Researcher: The target is a DUF2285 domain-containing protein from Sphingomonadaceae, possibly just one domain of it: MNSASFSETLPHCDHVTDYDLSHLRTYLQLLDIAAQGRIDWTEAVYQVFEIEPAEDPVRARRLYDAHLDRARWMTRHGYRQLAAFERTDPRFR

The starting binder is a nanobody: QVQLVESGGALVQPGGSLRLSCAASGFSIKYSLFRWYRQAPGKEREWVAGMIVLLGPTSYEDSVKGRFTISRDDARNTVYLQMNSLKPEDTAVYYCNVIDDGSYWGQGTQVTVSS

Modelled complex:
């Protein structure tokens, strides 16, 4: 399971971060699941974060809320910035 | 194991057209940021086009806007770059790249635009 790579808190931030670039799949998976409306948050956590929510429900909910909130910001703002960011990011030059 | 395989590079005359393919395996392209880059001899690799596959938005480098179009075929797990009105300065090795949990590159495909 890939549980060690996720932060339980994501600072509210008006630019795309290195953490965001490492977690684009996570964000897009959460958005896709949320749009379907038929999978509750515990199953989403199990599928996306590969952890068992019943073992630590507070942590599981915190991961879900933080990443879904950030994913929605990425949809409204970050992905548009990411196109411009990618053209100037030294890692992609 | 993520794998990207470019194809479709060729020698074409100026003004011609070419379609590049990037076939992905080991992951679904639905949850990725897909990009095309190119590298001309003696130059740094440069970004050409990008697509946020799930959401749909595309973006292009200014010098290719209106000539190049990125698209996808979800059933084939493949991203395309349609290149029209090709110019000698488009000559390069073209690479596809995905950002997911890390950055992954294909092997490149050579495009040569020469009279």
């Amino acid at each position: 399971m890939n549980s060690a790579s996720f932060s339980e808190t994501l600072p509210h931030c008006d630019h795309v971060t290195d953490y965001d670039l490492s977690h684009l799949r996570t964000y897009l998976q959460l958005l896709d699941i949320a749009a379907q409306g038929r999978i509750d948050w515990t199953e989403a956590v199990y599928q996306v974060f590969e952890i068992e929510p019943a073992e630590d429900p507070v942590r599981a909910r915190r991961l879900y809320d933080a990443h879904l909130d950030r994913a929605r910001w990425m949809t409204r703002h970050g992905y548009r910035q990411l196109a411009a960011f990618e053209r100037t990011d030294p890692r992609f030059r | 194991q993520v794998q990207l395989v470019e194809s479709g590079g060729a020698l074409v005359q100026p003004g011609g057209s070419l379609r590049l393919s990037c076939a992905a395996s080991g992951f679904s392209i639905k949850y990725s940021l897909f990009r095309w880059y190119r590298q001309a001899p003696g130059k740094e690799r440069e970004w050409v086009a990008g697509m946020i596959v799930l959401l749909g938005p595309t973006s292009y480098e200014d010098s290719v806007k209106g000539r190049f179009t990125i698209s996808r075929d979800d059933a084939r797990n493949t991203v395309y770059l349609q290149m029209n009105s090709l110019k000698p300065e488009d000559t390069a090795v073209y690479y596809c790249n995905v950002i997911d949990d890390g950055s992954y590159w294909g092997q490149g495909t050579q495009v040569t635009v020469s009279s």

Where does it sit?

Modeller: Against a helical surface, where the target's Leu24, Leu28, Tyr79 and Leu82 offer hydrophobic contacts alongside the charged Arg25, Asp32, Glu86 and Arg87. Numbering runs sequentially along each chain, without an antibody scheme. All structures and outcomes here are computed predictions, untested by experiment.

Researcher: The first candidate is P57F in the binder's CDR2, where the proline makes no lasting target contact. Where is it predicted to land relative to the start?

Modeller: Above it, so it is kept. Phe57 brushes the target's Tyr79, Arg80 and Ala83, and the binder's Ile52 gains the target's Leu28, though its Leu33 loses Leu24. The larger ring probably extends the interface.

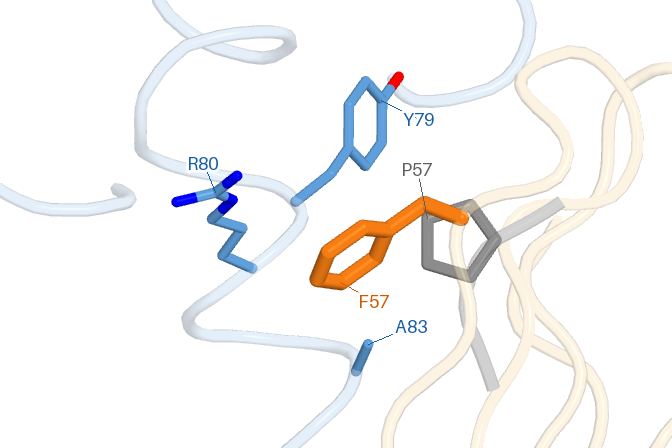
P57F beside target Tyr79, Arg80 and Ala83, with the old side chain gray, the new one orange and target residues blue. These views use one predicted model apiece and draw its polar contacts as dashes; the description keeps to bonds found in a majority of the models.

Researcher: In CDR1, Ser32 grazes the target's Leu28. Does predicted binding go down with S32T?

Modeller: No, it goes up, and the mutation stays. Thr32 lightly touches the target's Arg25 as well as Leu28, while the binder's Arg35 loses a hydrogen bond to the target's Phe92 backbone. The extra methyl may improve the fit, but such light contacts explain little.

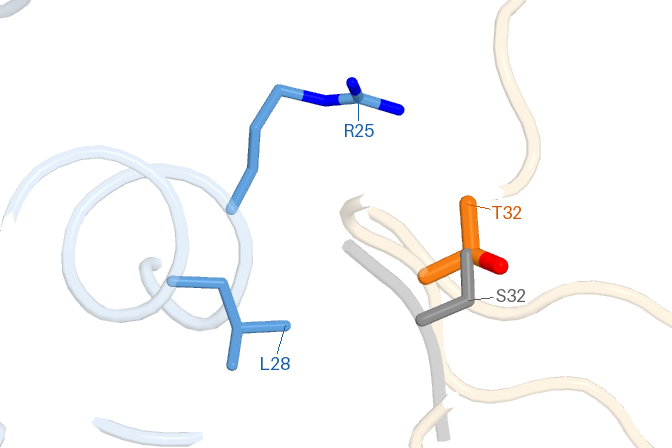
S32T with target Arg25 and Leu28.

Researcher: Tyr31 in CDR1 lies against the target's Arg25, Leu28, Gln29 and Asp32, hydrogen bonding to that aspartate. Does predicted binding rise with Y31N?

Modeller: No, it falls sharply, and the complex can no longer be modelled reliably. Asparagine can hydrogen bond, but presumably lacks the reach and surface to cover that stretch of helix.

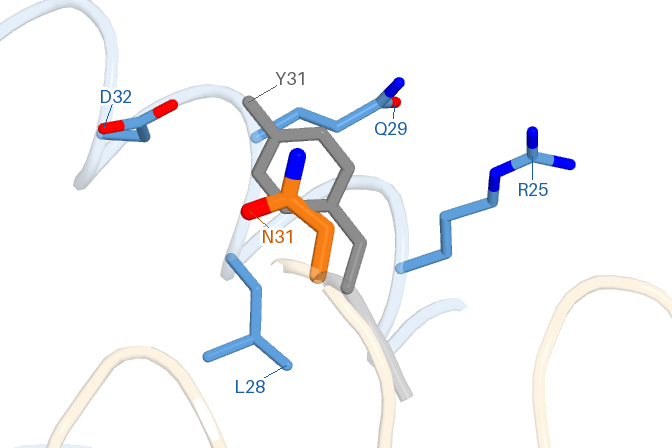
Y31N with target Arg25, Leu28, Gln29 and Asp32.

Researcher: Next come T32Q, R35N, G50N and I52Y together. In CDR1, Thr32 brushes the target's Arg25 and Leu28, and Arg35 rests on its Glu86 and Phe92. In CDR2, Gly50 grazes the target's Glu86, and Ile52 meets its Leu28 and Tyr79. How does this compare with the best design so far?

Modeller: It is predicted to fall far below, with no dependable placement. Three positions grow while the long arginine shortens, which could spoil the fit, but no single mutation can be blamed.

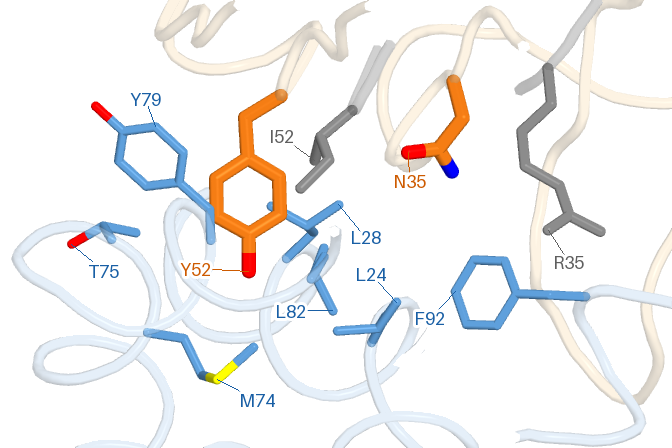
I52Y and R35N with target residues including Leu28, Tyr79 and Phe92.

Researcher: Another candidate combines T32Y, R35Y and I52H, at three of those positions, with D100Y in CDR3, where the aspartate just reaches the target's Leu21. Is binding expected to drop?

Modeller: Yes, steeply, again without a trustworthy pose. Four new rings may crowd the interface, and two charges vanish; their effects cannot be separated.

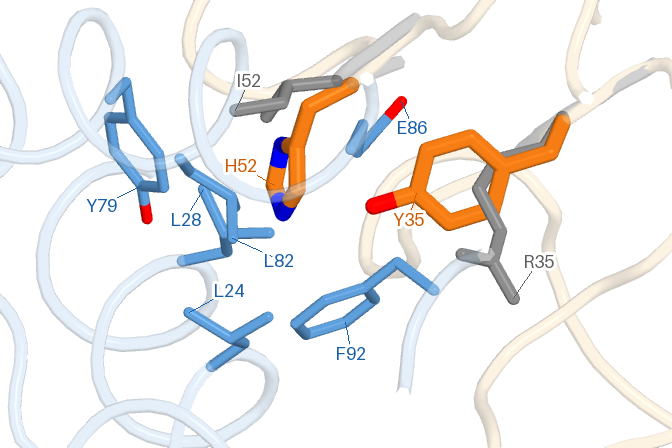
R35Y and I52H, laid onto the earlier design's pose, with target residues including Leu28, Tyr79 and Glu86.

Researcher: Lys30 in CDR1 forms a salt bridge with the target's Asp32. Does K30P raise predicted binding?

Modeller: No, it lowers it greatly and leaves the binder's position uncertain. Proline removes the positive charge and constrains the backbone, and either could be responsible.

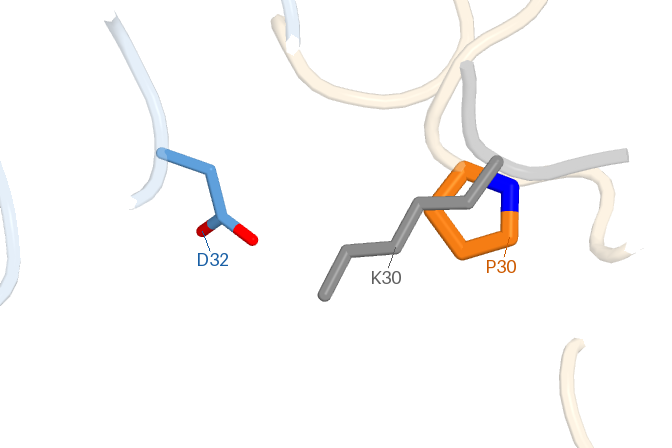
K30P with target Asp32.

Researcher: Leu33 in CDR1 sits against the target's Leu82 and Glu86. Where do the predictions put L33Y?

Modeller: Above the best design so far, which it replaces. Tyr33 contacts the target's Leu24 and Leu82 and hydrogen bonds to Glu86, as the binder's framework Tyr37 now does too. Tyrosine seems suited to this mixed patch, offering a ring to the leucines and a hydroxyl to the acid.

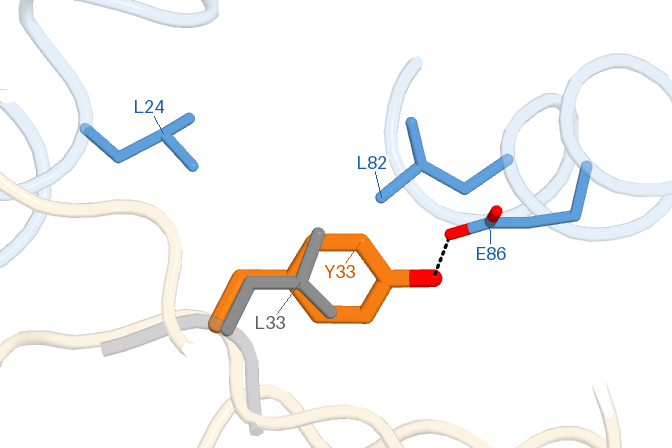
L33Y with target Leu24, Leu82 and Glu86.

Researcher: Now Y31D, I52F, F57V and D101Q. Tyr31 spans the target's Arg25, Leu28, Gln29 and Asp32, Ile52 meets its Leu28 and Tyr79, Phe57 lies on its Tyr79 and Arg80, and Asp101 in CDR3 grazes its Ser3. Does predicted binding decline?

Modeller: Yes, heavily, and no convincing complex emerges. Replacing Tyr31 with an acid near the target's Asp32 is a plausible cause, but the other mutations may contribute.

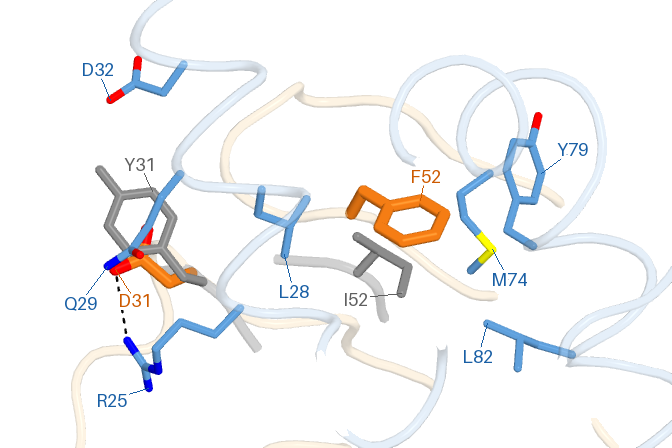
Y31D and I52F with target residues including Leu28, Asp32 and Tyr79.

Researcher: Take I52F alone, replacing the isoleucine that touches the target's Leu28 and Tyr79. Does modelled binding rise?

Modeller: No, it falls a long way. Phe52 keeps the target's Tyr79 but trades Leu28 for Leu82, and the binder's Asp100 settles against the target's Arg25. The ring is probably too bulky here, consistent with the losses in the combinations carrying tyrosine or histidine at this position.

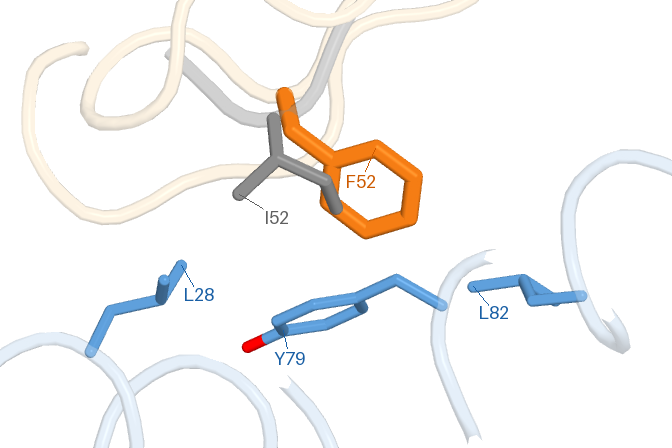
I52F with target Leu28, Tyr79 and Leu82.

Researcher: Arg35 now lies against the target's Glu86 and forms a salt bridge with it. Where does R35F land?

Modeller: Far below the best design so far, by prediction. The pose shifts, with Phe35 on the target's Leu82. The binder's Tyr33 and Tyr37 find other contacts, but both lose their hydrogen bonds to Glu86. The arginine seems to hold a polar network together, which added hydrophobic contact cannot replace.

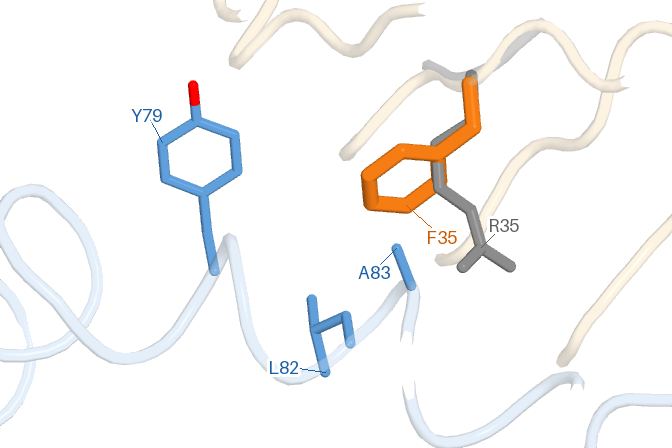
R35F, with the old binder laid onto the new pose, beside target Tyr79, Leu82 and Ala83.

Researcher: Consider S28W, L54F, F57V and I99F. Ser28 in CDR1 brushes the target's Arg25. In CDR2, Leu54 contacts the target's Leu28 and Asp32, and Phe57 its Tyr79 and Arg80. Ile99 in CDR3 grazes the target's Leu21, Leu24 and Phe92. Is predicted binding weaker?

Modeller: Yes. Phe54 adds the target's Leu31 and Phe99 presses more firmly on the same three partners, but Trp28 and Val57 make no lasting contact. Losing the ring at 57 may outweigh the gains, though this candidate does not isolate it.

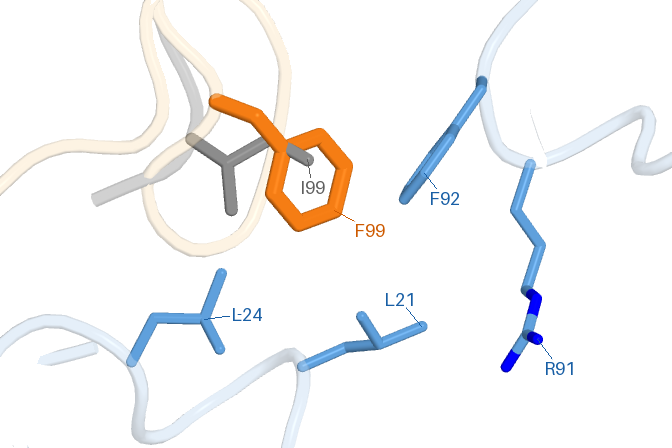
I99F with target Leu21, Leu24, Arg91 and Phe92.

Researcher: Gly56 in CDR2 has no regular partner on the target. Does G56E increase predicted binding?

Modeller: No, it stays flat, so glycine remains. The glutamate finds no partner either, which probably explains the indifference. A salt bridge between the binder's framework Glu44 and the target's Arg93 disappears without evident cost.

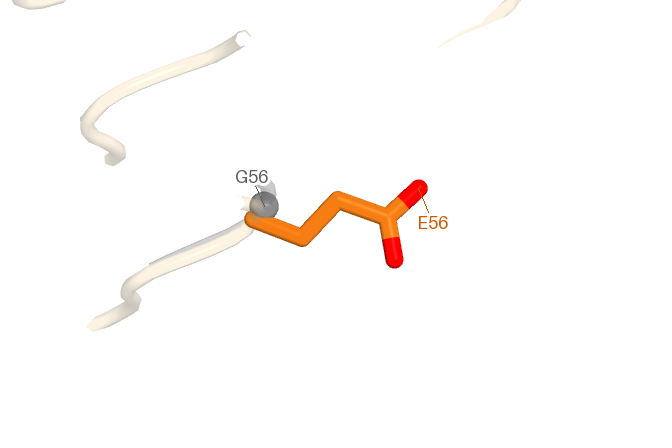
G56E, with no target residue close enough to be drawn.

Researcher: Back to Ile52, against the target's Leu28 and Tyr79. How does I52V compare with the best design so far?

Modeller: The prediction is on par, and isoleucine stays. Valine keeps both contacts, suggesting that a compact, branched hydrophobic side chain is enough.

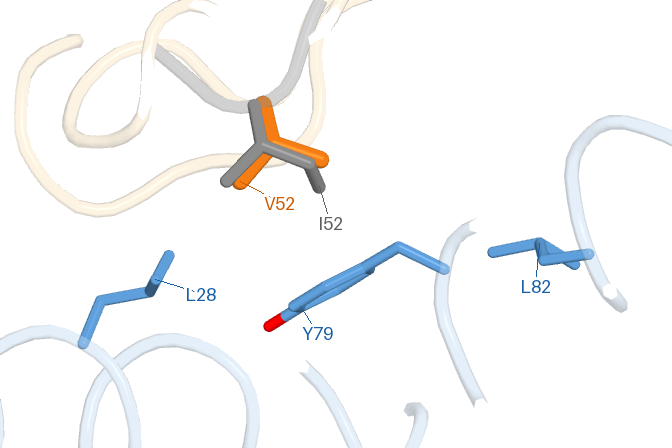
I52V with target Leu28, Tyr79 and Leu82.

Researcher: Asp101 in CDR3 only skims the target's Ser3. Does D101G reduce expected binding?

Modeller: No, it stays level, and the mutation is not adopted. Gly101 brushes the target's Leu21 and Ser22, and the binder's Glu44 again loses its bridge. The aspartate apparently contributes little in this design.

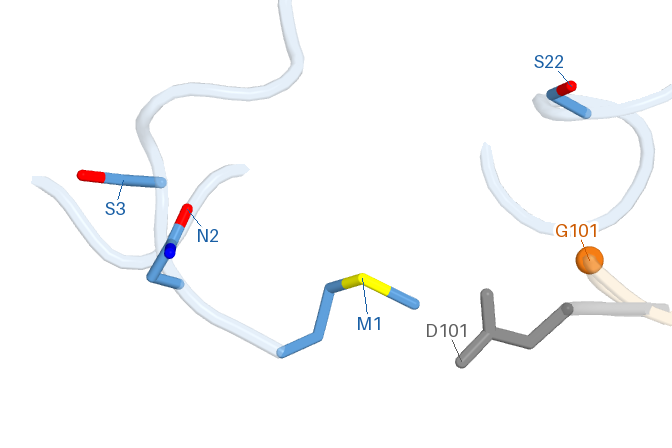
D101G with target Met1, Asn2, Ser3 and Ser22.

Researcher: And D101N, replacing that same lightly engaged aspartate? Does predicted binding rise?

Modeller: No, it is about the same, so Asp101 remains. Asparagine just reaches the target's Ser22, again suggesting that the charge matters little at this stage.

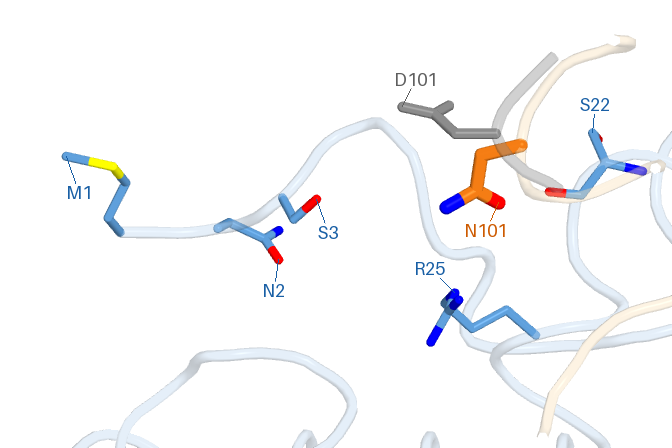
D101N with target residues including Ser3, Ser22 and Arg25.

Researcher: Ile99 in CDR3 lightly contacts the target's Leu21, Leu24 and Phe92. Where does I99V land?

Modeller: Level with the best design so far in the predictions, so nothing changes. Valine still grazes both leucines. The Phe92 contact and the binder's Glu44 bridge go, and both seem dispensable.

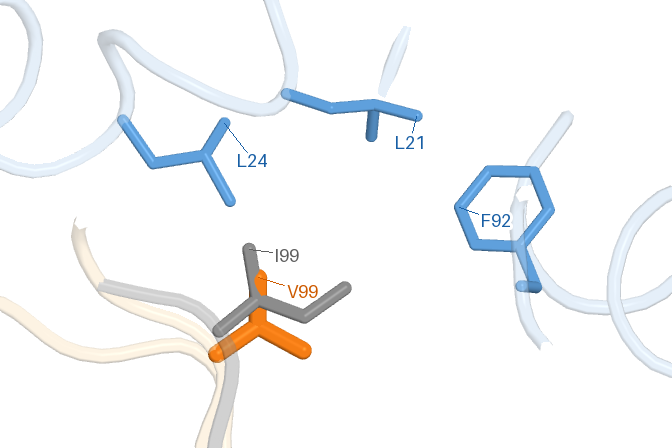
I99V with target Leu21, Leu24 and Phe92.

Researcher: Next are S28T, F34V, T58I and D100G. Ser28 grazes the target's Arg25, and Asp100 now forms a salt bridge with it. Phe34 in CDR1 and Thr58 in CDR2 make no persistent target contact. Does predicted binding go down?

Modeller: No, it goes up, and all four are kept. The backbone of Gly100 hydrogen bonds with the target's backbone at Leu24 and Arg25. The binder's Asp101 takes over the Arg25 salt bridge and its Ile99 settles on the target's Leu21, while its Glu44 bridge is lost. Glycine may let CDR3 approach more closely. The other three new residues make no lasting target contact, but could act indirectly, so the credit belongs to the set.

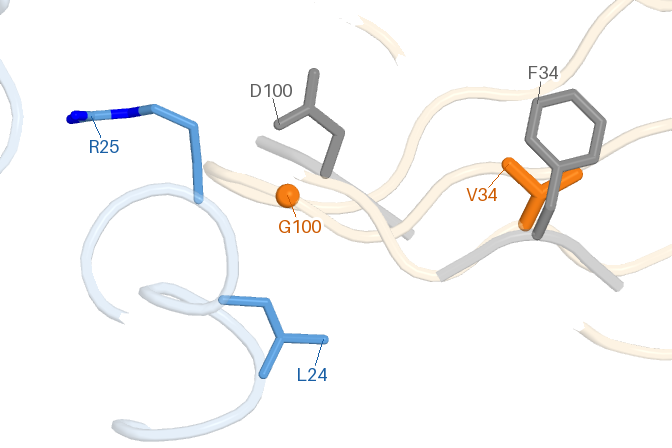
D100G and F34V with target Leu24 and Arg25.

Researcher: Tyr31 still covers the target's Arg25, Leu28, Gln29 and Asp32, with its hydrogen bond to Asp32. Does Y31I raise predicted binding?

Modeller: No, it falls, so tyrosine stays. Isoleucine keeps the first three contacts but loses Asp32. The binder's Tyr33 gains the target's Leu24, while its Ile99 loses Leu21. The drop is milder than with asparagine in an earlier design, suggesting that hydrophobic surface does part of tyrosine's job and the far-reaching hydroxyl adds to it.

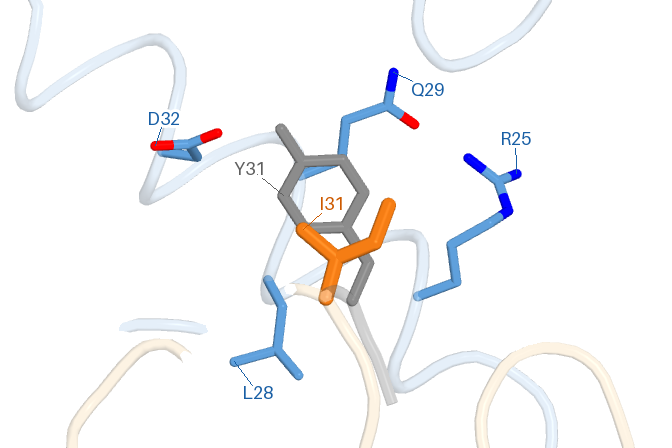
Y31I with target Arg25, Leu28, Gln29 and Asp32.

Researcher: Which design is best overall?

Modeller: The one carrying S28T, S32T, L33Y, F34V, P57F, T58I and D100G. It is predicted to bind far better than the start, with a confidently modelled interface: QVQLVESGGALVQPGGSLRLSCAASGFTIKYTYVRWYRQAPGKEREWVAGMIVLLGFISYEDSVKGRFTISRDDARNTVYLQMNSLKPEDTAVYYCNVIGDGSYWGQGTQVTVSS

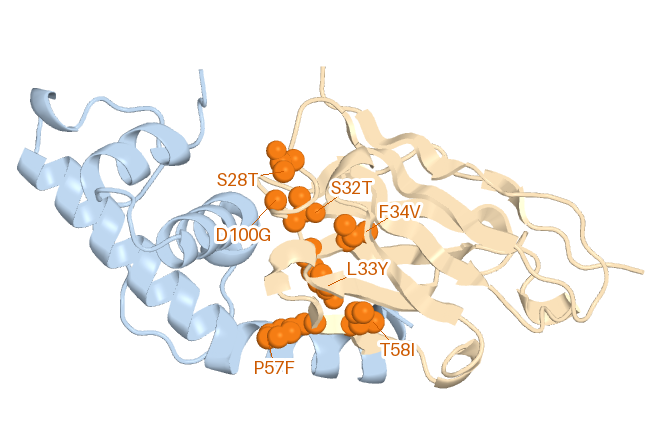
The final complex, with the target pale blue, the binder pale orange and side chains that differ from the start as orange spheres.

Researcher: What does this target want from a binder?

Modeller: The predictions favor hydrophobic contact around the target's Leu28 and Tyr79, with polar partners for the nearby charges. The binder's Ile52, Leu54, Leu55 and Phe57 cover that hydrophobic patch, with isoleucine or valine suiting position 52 and a ring preferred over proline at 57. Threonine edges into the same region at 32 and does better than serine.

The target's Asp32 is best met by the binder's Lys30 and Tyr31, and its Glu86 by Tyr33 and Arg35, so each acid gets a positive charge and a tyrosine hydroxyl. In CDR3, the favored arrangement has Ile99 against the target's Leu21 and Leu24, Gly100 making backbone hydrogen bonds, and Asp101 paired with the target's Arg25, although position 101 was tolerant before that pairing formed.

The predictions argue against proline at 30, smaller replacements for Tyr31, and aromatic rings at 35 or 52, where extra hydrophobic surface appears to cost a charge pair or a snug fit.